Client: The target is a bacterial PIN domain-containing protein.

Target sequence: MRRLFLDANVLFTAAHNPHGKAALIIQLATEGFWETVTSILAIEEARRNLERKYPHCLPGFEALLESIEQVPSGDGSHCPVPLPPKDQPILEAAIHCQATHLLTGDIKDFGPYMNQPEGCAGVTIQTVAQFLDHL

Starting minibinder: QRRRRLRPRNEEDQFDYDYLDPDGFNDFYDDYENAALYTGFLRLFRKLKRMSSKREMRREFRRFIRRNRRKHSRRFIRTVQNIFRVFMRQ

Predicted complex (target, then binder):
């Protein structure tokens, strides 16, 4: 079973565009296609940005969280790749919860490690579009 | 890695975190035609779950694709086809 860890920017995008690919991923999880999971850190990051930029999206954001498993955040001490300190807890949480994928739109920071599960403790890092293209 | 900081202090960026990939940016501003296809596929999928024949499921899916192919991009249609394959694999 695919188990998709959702980075904060994916959660943010799904809340802002409930008709886009990020929202579709979460809807398909409710239909049993795969599992969706995220960490407390990612949730709080997405919430803070929605509060600041699009507070009208907050009710929809809270509703979509009901469909996503929530796991503890990492502390960055066991990240297998030299990500920026802000991103280390995200990949670490994905590894610890045994996600098959980490989905993120942050190409700048995660790009060097995308599609390289061997170096990321078995986690395939992809954008939402890449994930949907390679099913 | 250094984050890119090109914005003035008081400027509100739509995404504070960084440069997102083009597809992530497109999802943020996706159009209603794509939403109609996804909504239609989810409705079709719920109907397919109640069928007992994979042959019927494939027939219904092909009919759905024929009805929607001209309204949407090839990439978008391929995405829905990929999702259908996941459904059929069990």
């Amino acid at each position: 079973m695919r188990r998709l860890f959702l980075d904060a920017n994916v959660l943010f995008t799904a809340a802002h565009n409930p008709h886009g690919k990020a929202a579709l991923i979460i809807q398909l999880a409710t239909e049993g296609f795969w599992e969706t999971v995220t960490s407390i850190l990612a949730i709080e990051e997405a919430r803070r940005n929605l509060e600041r930029k699009y507070p009208h999206c907050l009710p929809g954001f809270e509703a979509l969280l009901e469909s996503i498993e929530q796991v503890p955040s990492g502390d960055g001490s066991h990240c297998p790749v030299p990500l920026p300190p802000k991103d280390q807890p995200i990949l670490e949480a994905a590894i610890h919860c045994q996600a098959t994928h980490l989905l993120t739109g942050d190409i700048k920071d995660f790009g060097p490690y995308m599609n390289q599960p061997e170096g990321c403790a078995g986690v395939t890092i992809q954008t939402v579009a890449q994930f949907l293209d390679h099913l | 890695q250094r984050r890119r900081r090109l914005r003035p202090r008081n400027e509100e960026d739509q995404f504070d975190y960084d440069y997102l990939d083009p597809d992530g940016f497109n999802d943020f501003y996706d159009d209603y035609e794509n939403a109609a296809l996804y909504t239609g596929f989810l409705r079709l999928f719920r109907k397919l779950k109640r069928m007992s024949s994979k042959r019927e499921m494939r027939r219904e899916f092909r009919r759905f694709i024929r009805r929607n192919r001209r309204k949407h991009s090839r990439r978008f249609i391929r995405t829905v086809q990929n999702i259908f394959r996941v459904f059929m694999r069990q």

Consultant: Every structure and outcome here is computed, and none rests on a binding measurement.

Client: The first trial changes the binder's Asp23 to Leu and Phe28 to Tyr. Asp23 touches target Ala129, and Phe28 lies against target Phe12, Thr13, His16 and Tyr54. What happens?

Consultant: Predicted affinity is about the same, so the starting design remains the template, the best so far. The binder shifts, leaving Leu23 without a steady partner and Tyr28 against target Thr127. New contacts elsewhere may offset those lost.

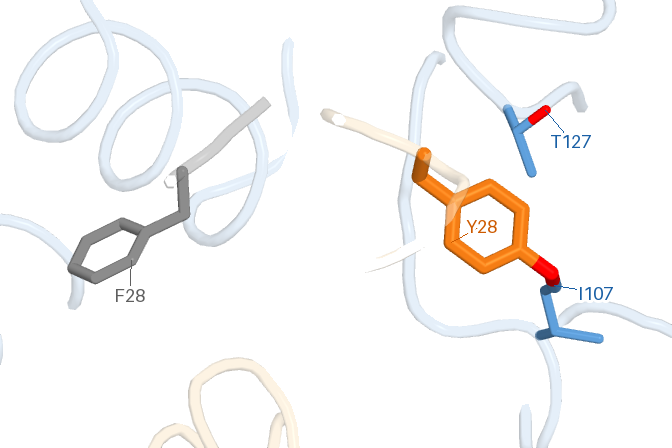
Phe28 to Tyr near target Ile107 and Thr127, with the old binder overlaid on the new pose, the old side chain gray, the new orange and target residues blue. The close-ups each come from a single predicted structure, whose polar contacts are dashed; the description keeps to bonds found in a majority of the models.

Client: What about Tyr17 to Arg with Tyr38 to Phe? Tyr17 meets target Asn9, Glu45 and Asn49, and Tyr38 meets target Lys21 and Leu24.

Consultant: The model sees little difference. Arg17 only grazes target Asp106, while Phe38 keeps the old partners and adds target Gly20. In the shifted pose, binder Tyr19 reaches target Ala8, Asn9 and Phe12, perhaps standing in for Tyr17.

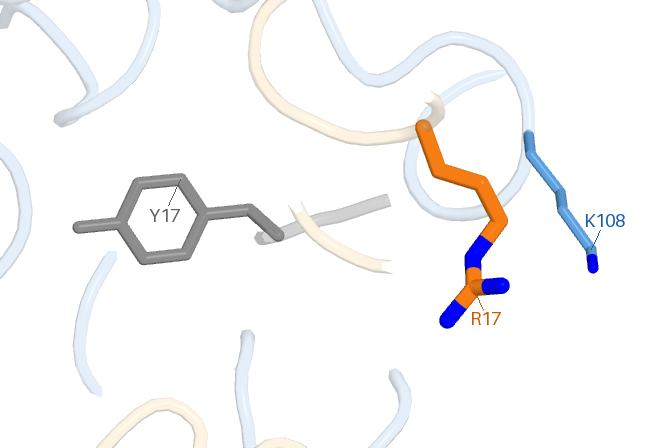
Tyr17 to Arg with target Lys108, the old binder overlaid on the new pose.

Client: Next come Gln14 to Arg and Lys49 to Arg. Gln14 has no steady contact, and Lys49 forms a salt bridge with target Glu31.

Consultant: Predicted affinity holds level. Arg49 keeps the bridge, and Arg14 pairs with target Asp7, Glu45 and Asp87. The cost of stripping water from those charges may cancel their attraction.

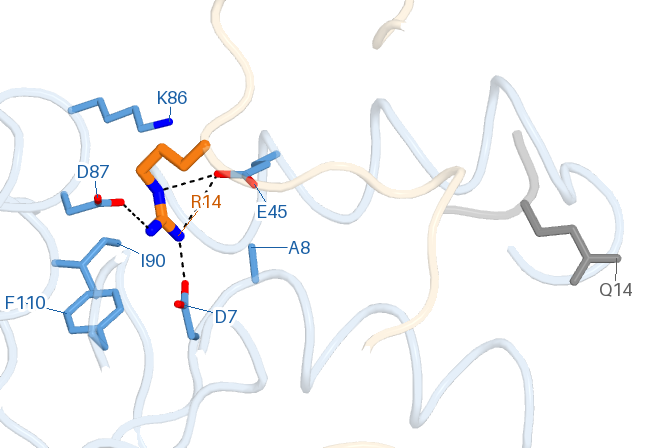
Gln14 to Arg with target residues including Asp7, Glu45 and Asp87, the old binder overlaid on the new pose.

Client: And Gln1 to Arg with Ile83 to Ser? Gln1 has no regular partner, while Ile83 nestles against target Leu28, Phe33 and Leu132.

Consultant: Predicted affinity falls sharply, and the template stays. Arg1 finds no partner either, the pose shifts, and Ser83 merely brushes target Leu28, Phe33 and Leu135. A small polar residue probably covers this hydrophobic patch poorly, though the mutation is not tested alone.

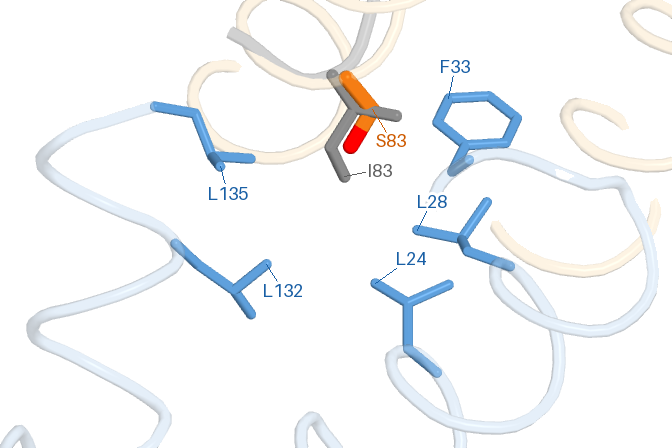
Ile83 to Ser among target Leu24, Leu28, Phe33, Leu132 and Leu135.

Client: How do Tyr19 to Glu and Phe45 to Met fare? In the template, Tyr19 has no steady contact, and Phe45 touches target Glu31 and Phe33.

Consultant: This variant is about as likely to bind, by the model. The pose moves, Glu19 skims target Lys108, and Met45 retains target Phe33, suggesting that position 45 needs no ring.

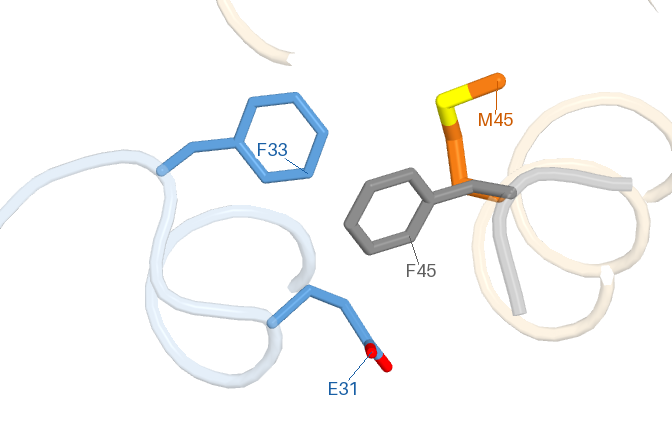
Phe45 to Met beside target Glu31 and Phe33.

Client: What of Tyr17 to Lys and Pro22 to Tyr? Tyr17 rests on target Asn9, Glu45 and Asn49, and Pro22 just reaches target Ile107.

Consultant: There is no real change in predicted affinity. Lys17 loses contact, and Tyr22 meets target Gly105 and Asp106. As the pose shifts, binder Tyr19 again reaches target Asn9 and Phe12, possibly compensating.

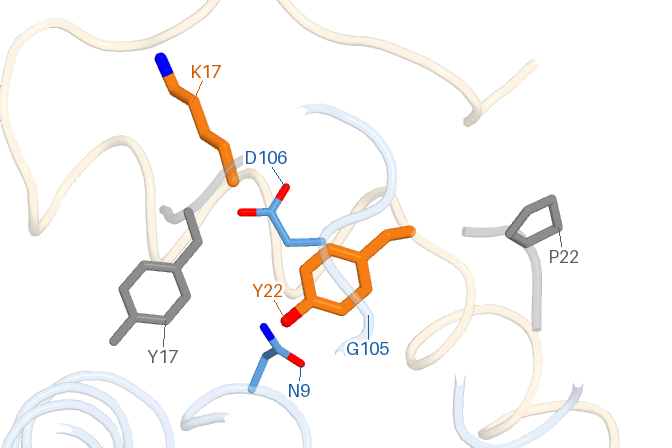
Tyr17 to Lys and Pro22 to Tyr with target Asn9, Gly105 and Asp106, the old binder overlaid on the new pose.

Client: Then Asp16 to Leu and Phe45 to Ile? Asp16, in the first helix, forms a salt bridge with target Lys53. Phe45, in the second, touches target Glu31 and Phe33.

Consultant: Predicted affinity rises, and this becomes the template. Leu16 lies against target Phe12 and Tyr54, and Ile45 against target Leu28 and Phe33. The binder resettles, bringing its Glu12 and Phe15 onto target Tyr54. Burying more hydrophobic surface plausibly outweighs the lost bridge, but neither mutation can be credited alone.

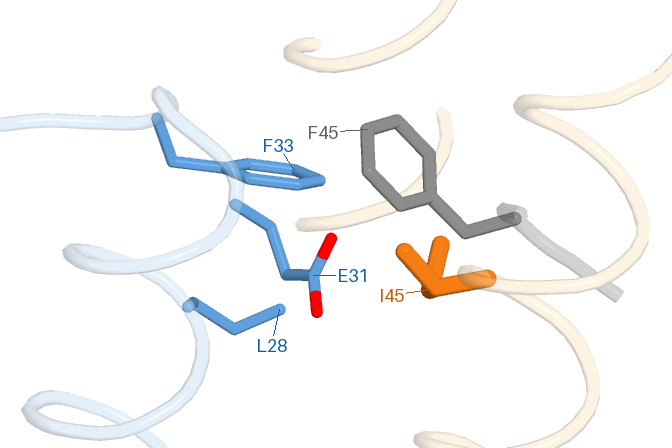
Phe45 to Ile beside target Leu28, Glu31 and Phe33.

Client: What follows from Tyr19 to Ser and Arg85 to Phe? Tyr19 now touches target Asn9 and Phe12 and hydrogen-bonds to target Glu45 and Asn49. Arg85 bonds to the backbone of target Leu135.

Consultant: The prediction hardly moves, so neither is kept. Neither Ser19 nor Phe85 holds a steady contact, and the contacts do not explain why that costs so little.

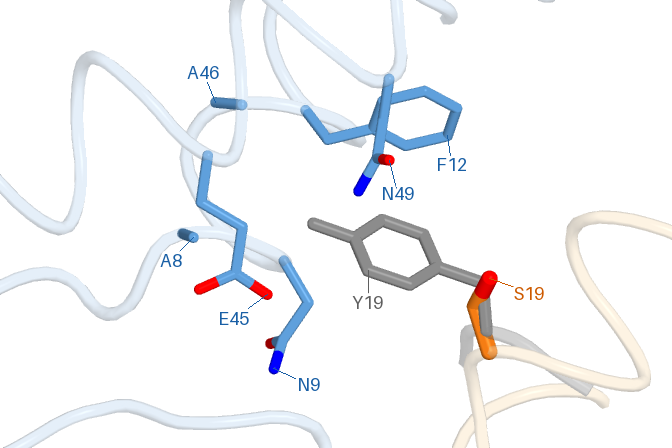
Tyr19 to Ser with target residues including Asn9, Phe12, Glu45 and Asn49.

Client: And Val86 to Leu with Gln90 to His? Val86 touches target Phe33 and Leu135, and Gln90 hydrogen-bonds to that phenylalanine's backbone.

Consultant: By the model, binding is about equally likely. Leu86 sits against target Phe33 and Trp34, and His90 grazes target Gly32. One hydrophobic contact seems to substitute for another.

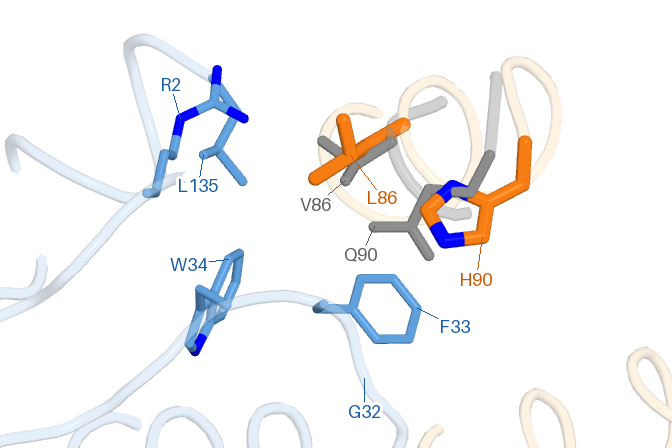
Val86 to Leu and Gln90 to His near target Arg2, Gly32, Phe33, Trp34 and Leu135.

Client: Next are Leu42 to Pro and Lys49 to Met. Leu42 touches target Leu24 and Gln27, while Lys49 engages both the charge and the backbone of target Glu31.

Consultant: The model makes this design less likely to bind, and it is set aside. Pro42 keeps the same neighbors, but Met49 scarcely reaches Glu31. Binder Ile45 also loses target Leu28, and binder Val86 loses target Phe33. Proline may distort the helix, and methionine cannot form the salt bridge; either could be responsible.

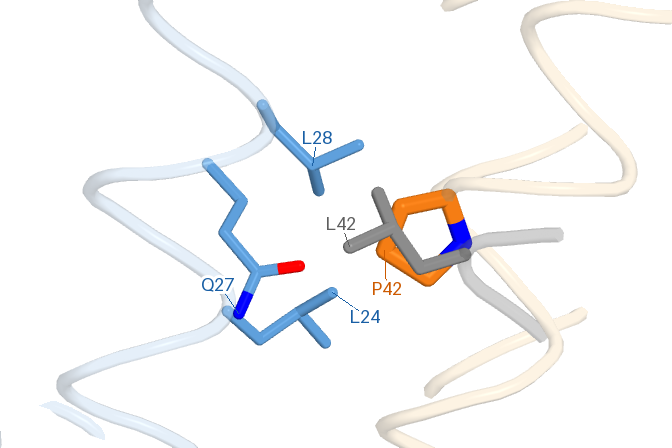
Leu42 to Pro beside target Leu24, Gln27 and Leu28.

Client: How about Ala35 to Val and Arg85 to Pro? Ala35 touches target His19, and Arg85 bonds to the backbone of target Leu135.

Consultant: Predicted affinity stays roughly where it is. Val35 still meets His19, and Pro85 has no steady partner. Proline may be tolerated here because it lies near the chain's end.

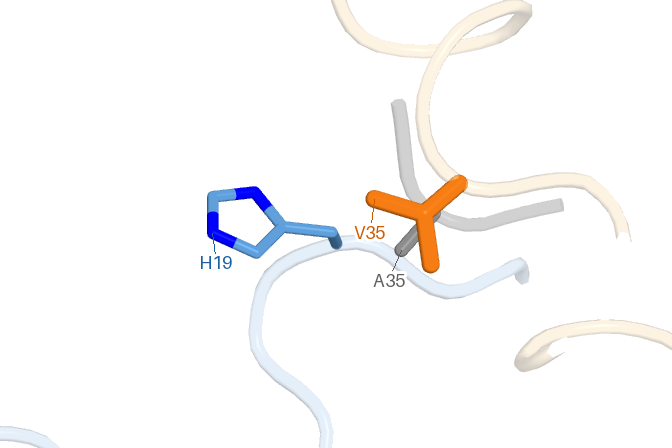
Ala35 to Val beside target His19.

Client: What do Asp27 to Glu and Phe76 to Ala do? Asp27 forms a salt bridge with target Lys21, and Phe76 has no lasting target contact.

Consultant: Together they raise predicted affinity, and both enter the template. Glu27 keeps the bridge, and Ala76 stays off the interface. Glutamate's longer reach might suit the lysine, but the contacts offer no clear explanation.

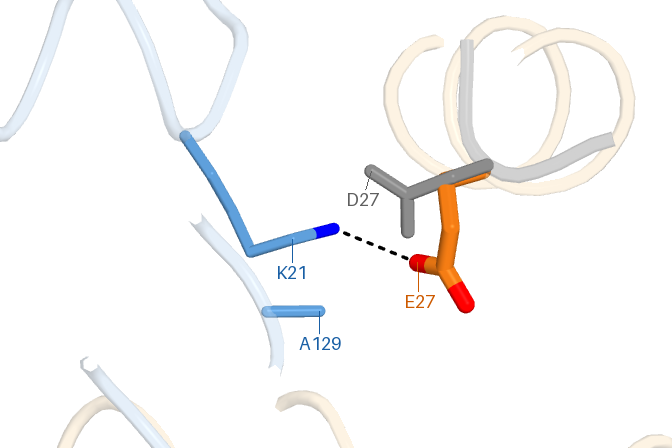
Asp27 to Glu with target Lys21 and Ala129.

Client: Now Asp21 to Leu and Tyr32 to Leu. Asp21, in a loop, sits near target Asp106, touches target Lys108 and bonds to the backbone of target Ile107. Tyr32 hydrogen-bonds to target His16 and touches target Asn17.

Consultant: This design is more likely to bind, by the model, and becomes the template. Leu21 rests against Asp106, Leu32 only brushes Asn17, and binder Leu16 gains target His16. Relieving repulsion between the aspartates is a plausible cause, though the mutations are not separated.

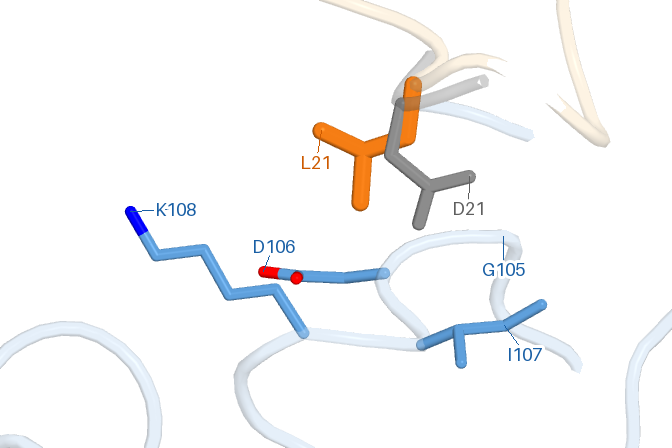
Asp21 to Leu beside target Gly105, Asp106, Ile107 and Lys108.

Client: And Thr79 to Tyr with Phe87 to Tyr? Thr79 touches target Leu132, and Phe87 touches target Phe33.

Consultant: The pair leaves predicted affinity about level. Tyr87 keeps Phe33, and Tyr79 spreads over target Lys21, Ala129, Leu132 and Asp133. The bridge to Asp133 passes from binder Arg75 to Arg78, and losses elsewhere may balance the wider coverage.

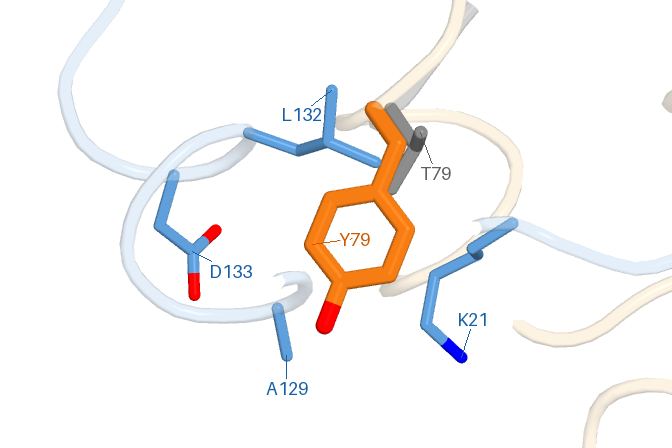
Thr79 to Tyr among target Lys21, Ala129, Leu132 and Asp133.

Client: What about Phe28 to Tyr with Tyr38 to Phe? Phe28 now lies on target His16 and Asn17, and Tyr38 on target Gly20, Lys21 and Leu24.

Consultant: The model rates it much like the template. Both rings keep their partners, and Tyr28 adds a hydrogen bond to His16. The hydroxyl groups appear to matter little.

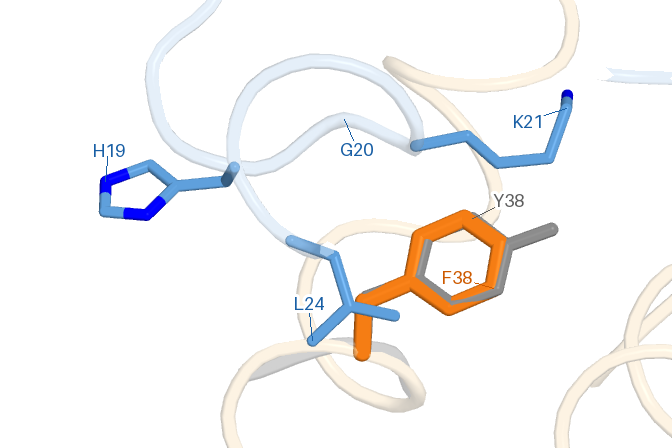
Tyr38 to Phe beside target His19, Gly20, Lys21 and Leu24.

Client: How do Phe15 to Asp and Ile83 to Val fare? Phe15 touches target Phe12, Asn49, Lys53 and Tyr54, and Ile83 touches target Leu28, Phe33 and Leu132.

Consultant: Predicted affinity falls, so neither is kept. Asp15 retains only Lys53, Val83 loses Leu132, and binder Tyr19 loses its hydrogen bonds to the target. Both mutations shrink hydrophobic coverage, which probably explains the decline.

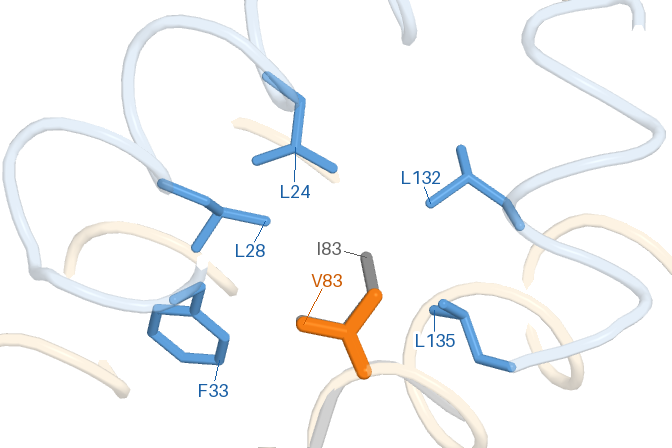
Ile83 to Val among target Leu24, Leu28, Phe33, Leu132 and Leu135.

Client: And Lys49 to Arg with Arg85 to Asp? Lys49 bridges to target Glu31, and Arg85 now only grazes target Leu135.

Consultant: Predicted affinity is essentially unchanged, and the template stands. Arg49 reproduces the lysine's contacts, and Asp85 has no steady partner. Either positive side chain seems to serve at 49.

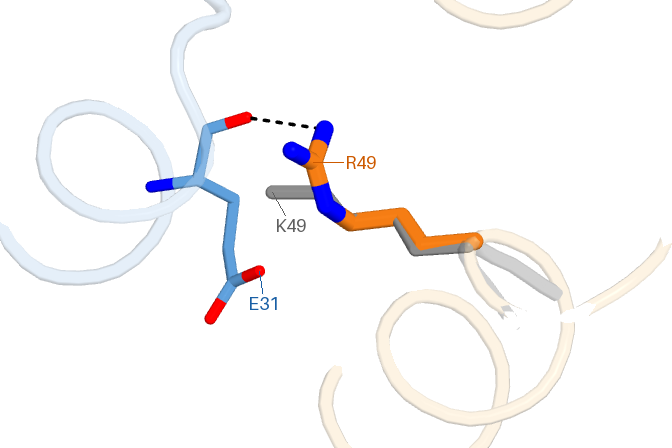
Lys49 to Arg beside target Glu31.

Client: Which design is best overall?

Consultant: The template carrying Asp16 to Leu, Phe45 to Ile, Asp27 to Glu, Phe76 to Ala, Asp21 to Leu and Tyr32 to Leu. By the model it is far more likely to bind than the start, and its interface is confidently predicted.

Its sequence: QRRRRLRPRNEEDQFLYDYLLPDGFNEFYDDLENAALYTGFLRLIRKLKRMSSKREMRREFRRFIRRNRRKHSRRAIRTVQNIFRVFMRQ

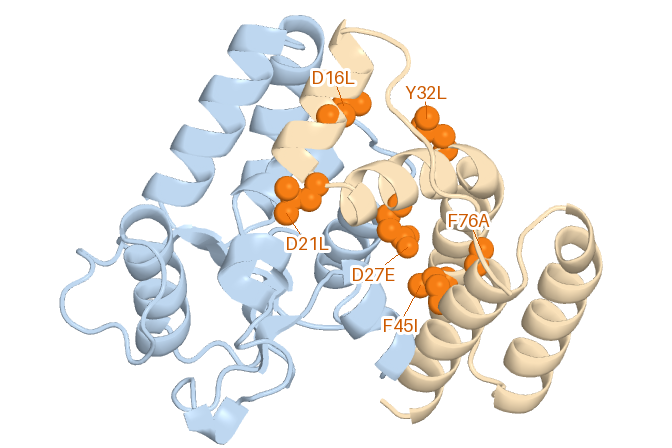
The final complex, with the target pale blue, the binder pale orange and side chains that differ from the start as orange spheres.

Client: So what does this target want from a binder?

Consultant: The predictions favor hydrophobic cover on two patches. Binder Phe15 and Leu16 cover target Phe12 and Tyr54, while binder Ile45, Ile83, Val86 and Phe87 gather around target Phe33 and the nearby leucines. They also favor complementary charges, with binder Glu27 facing target Lys21 and Lys or Arg at binder position 49 facing target Glu31, and an uncharged binder residue 21 beside target Asp106. Binder positions 28, 38 and 87 accept Phe or Tyr, and 85 is permissive.

Because the mutations come in pairs, individual preferences are inferences. With that caveat, the predictions argue against a smaller or polar residue at binder position 83, an acid at 15, proline at 42 and loss of the charge at 49. Extra salt bridges or hydrogen bonds do not reliably raise predicted affinity.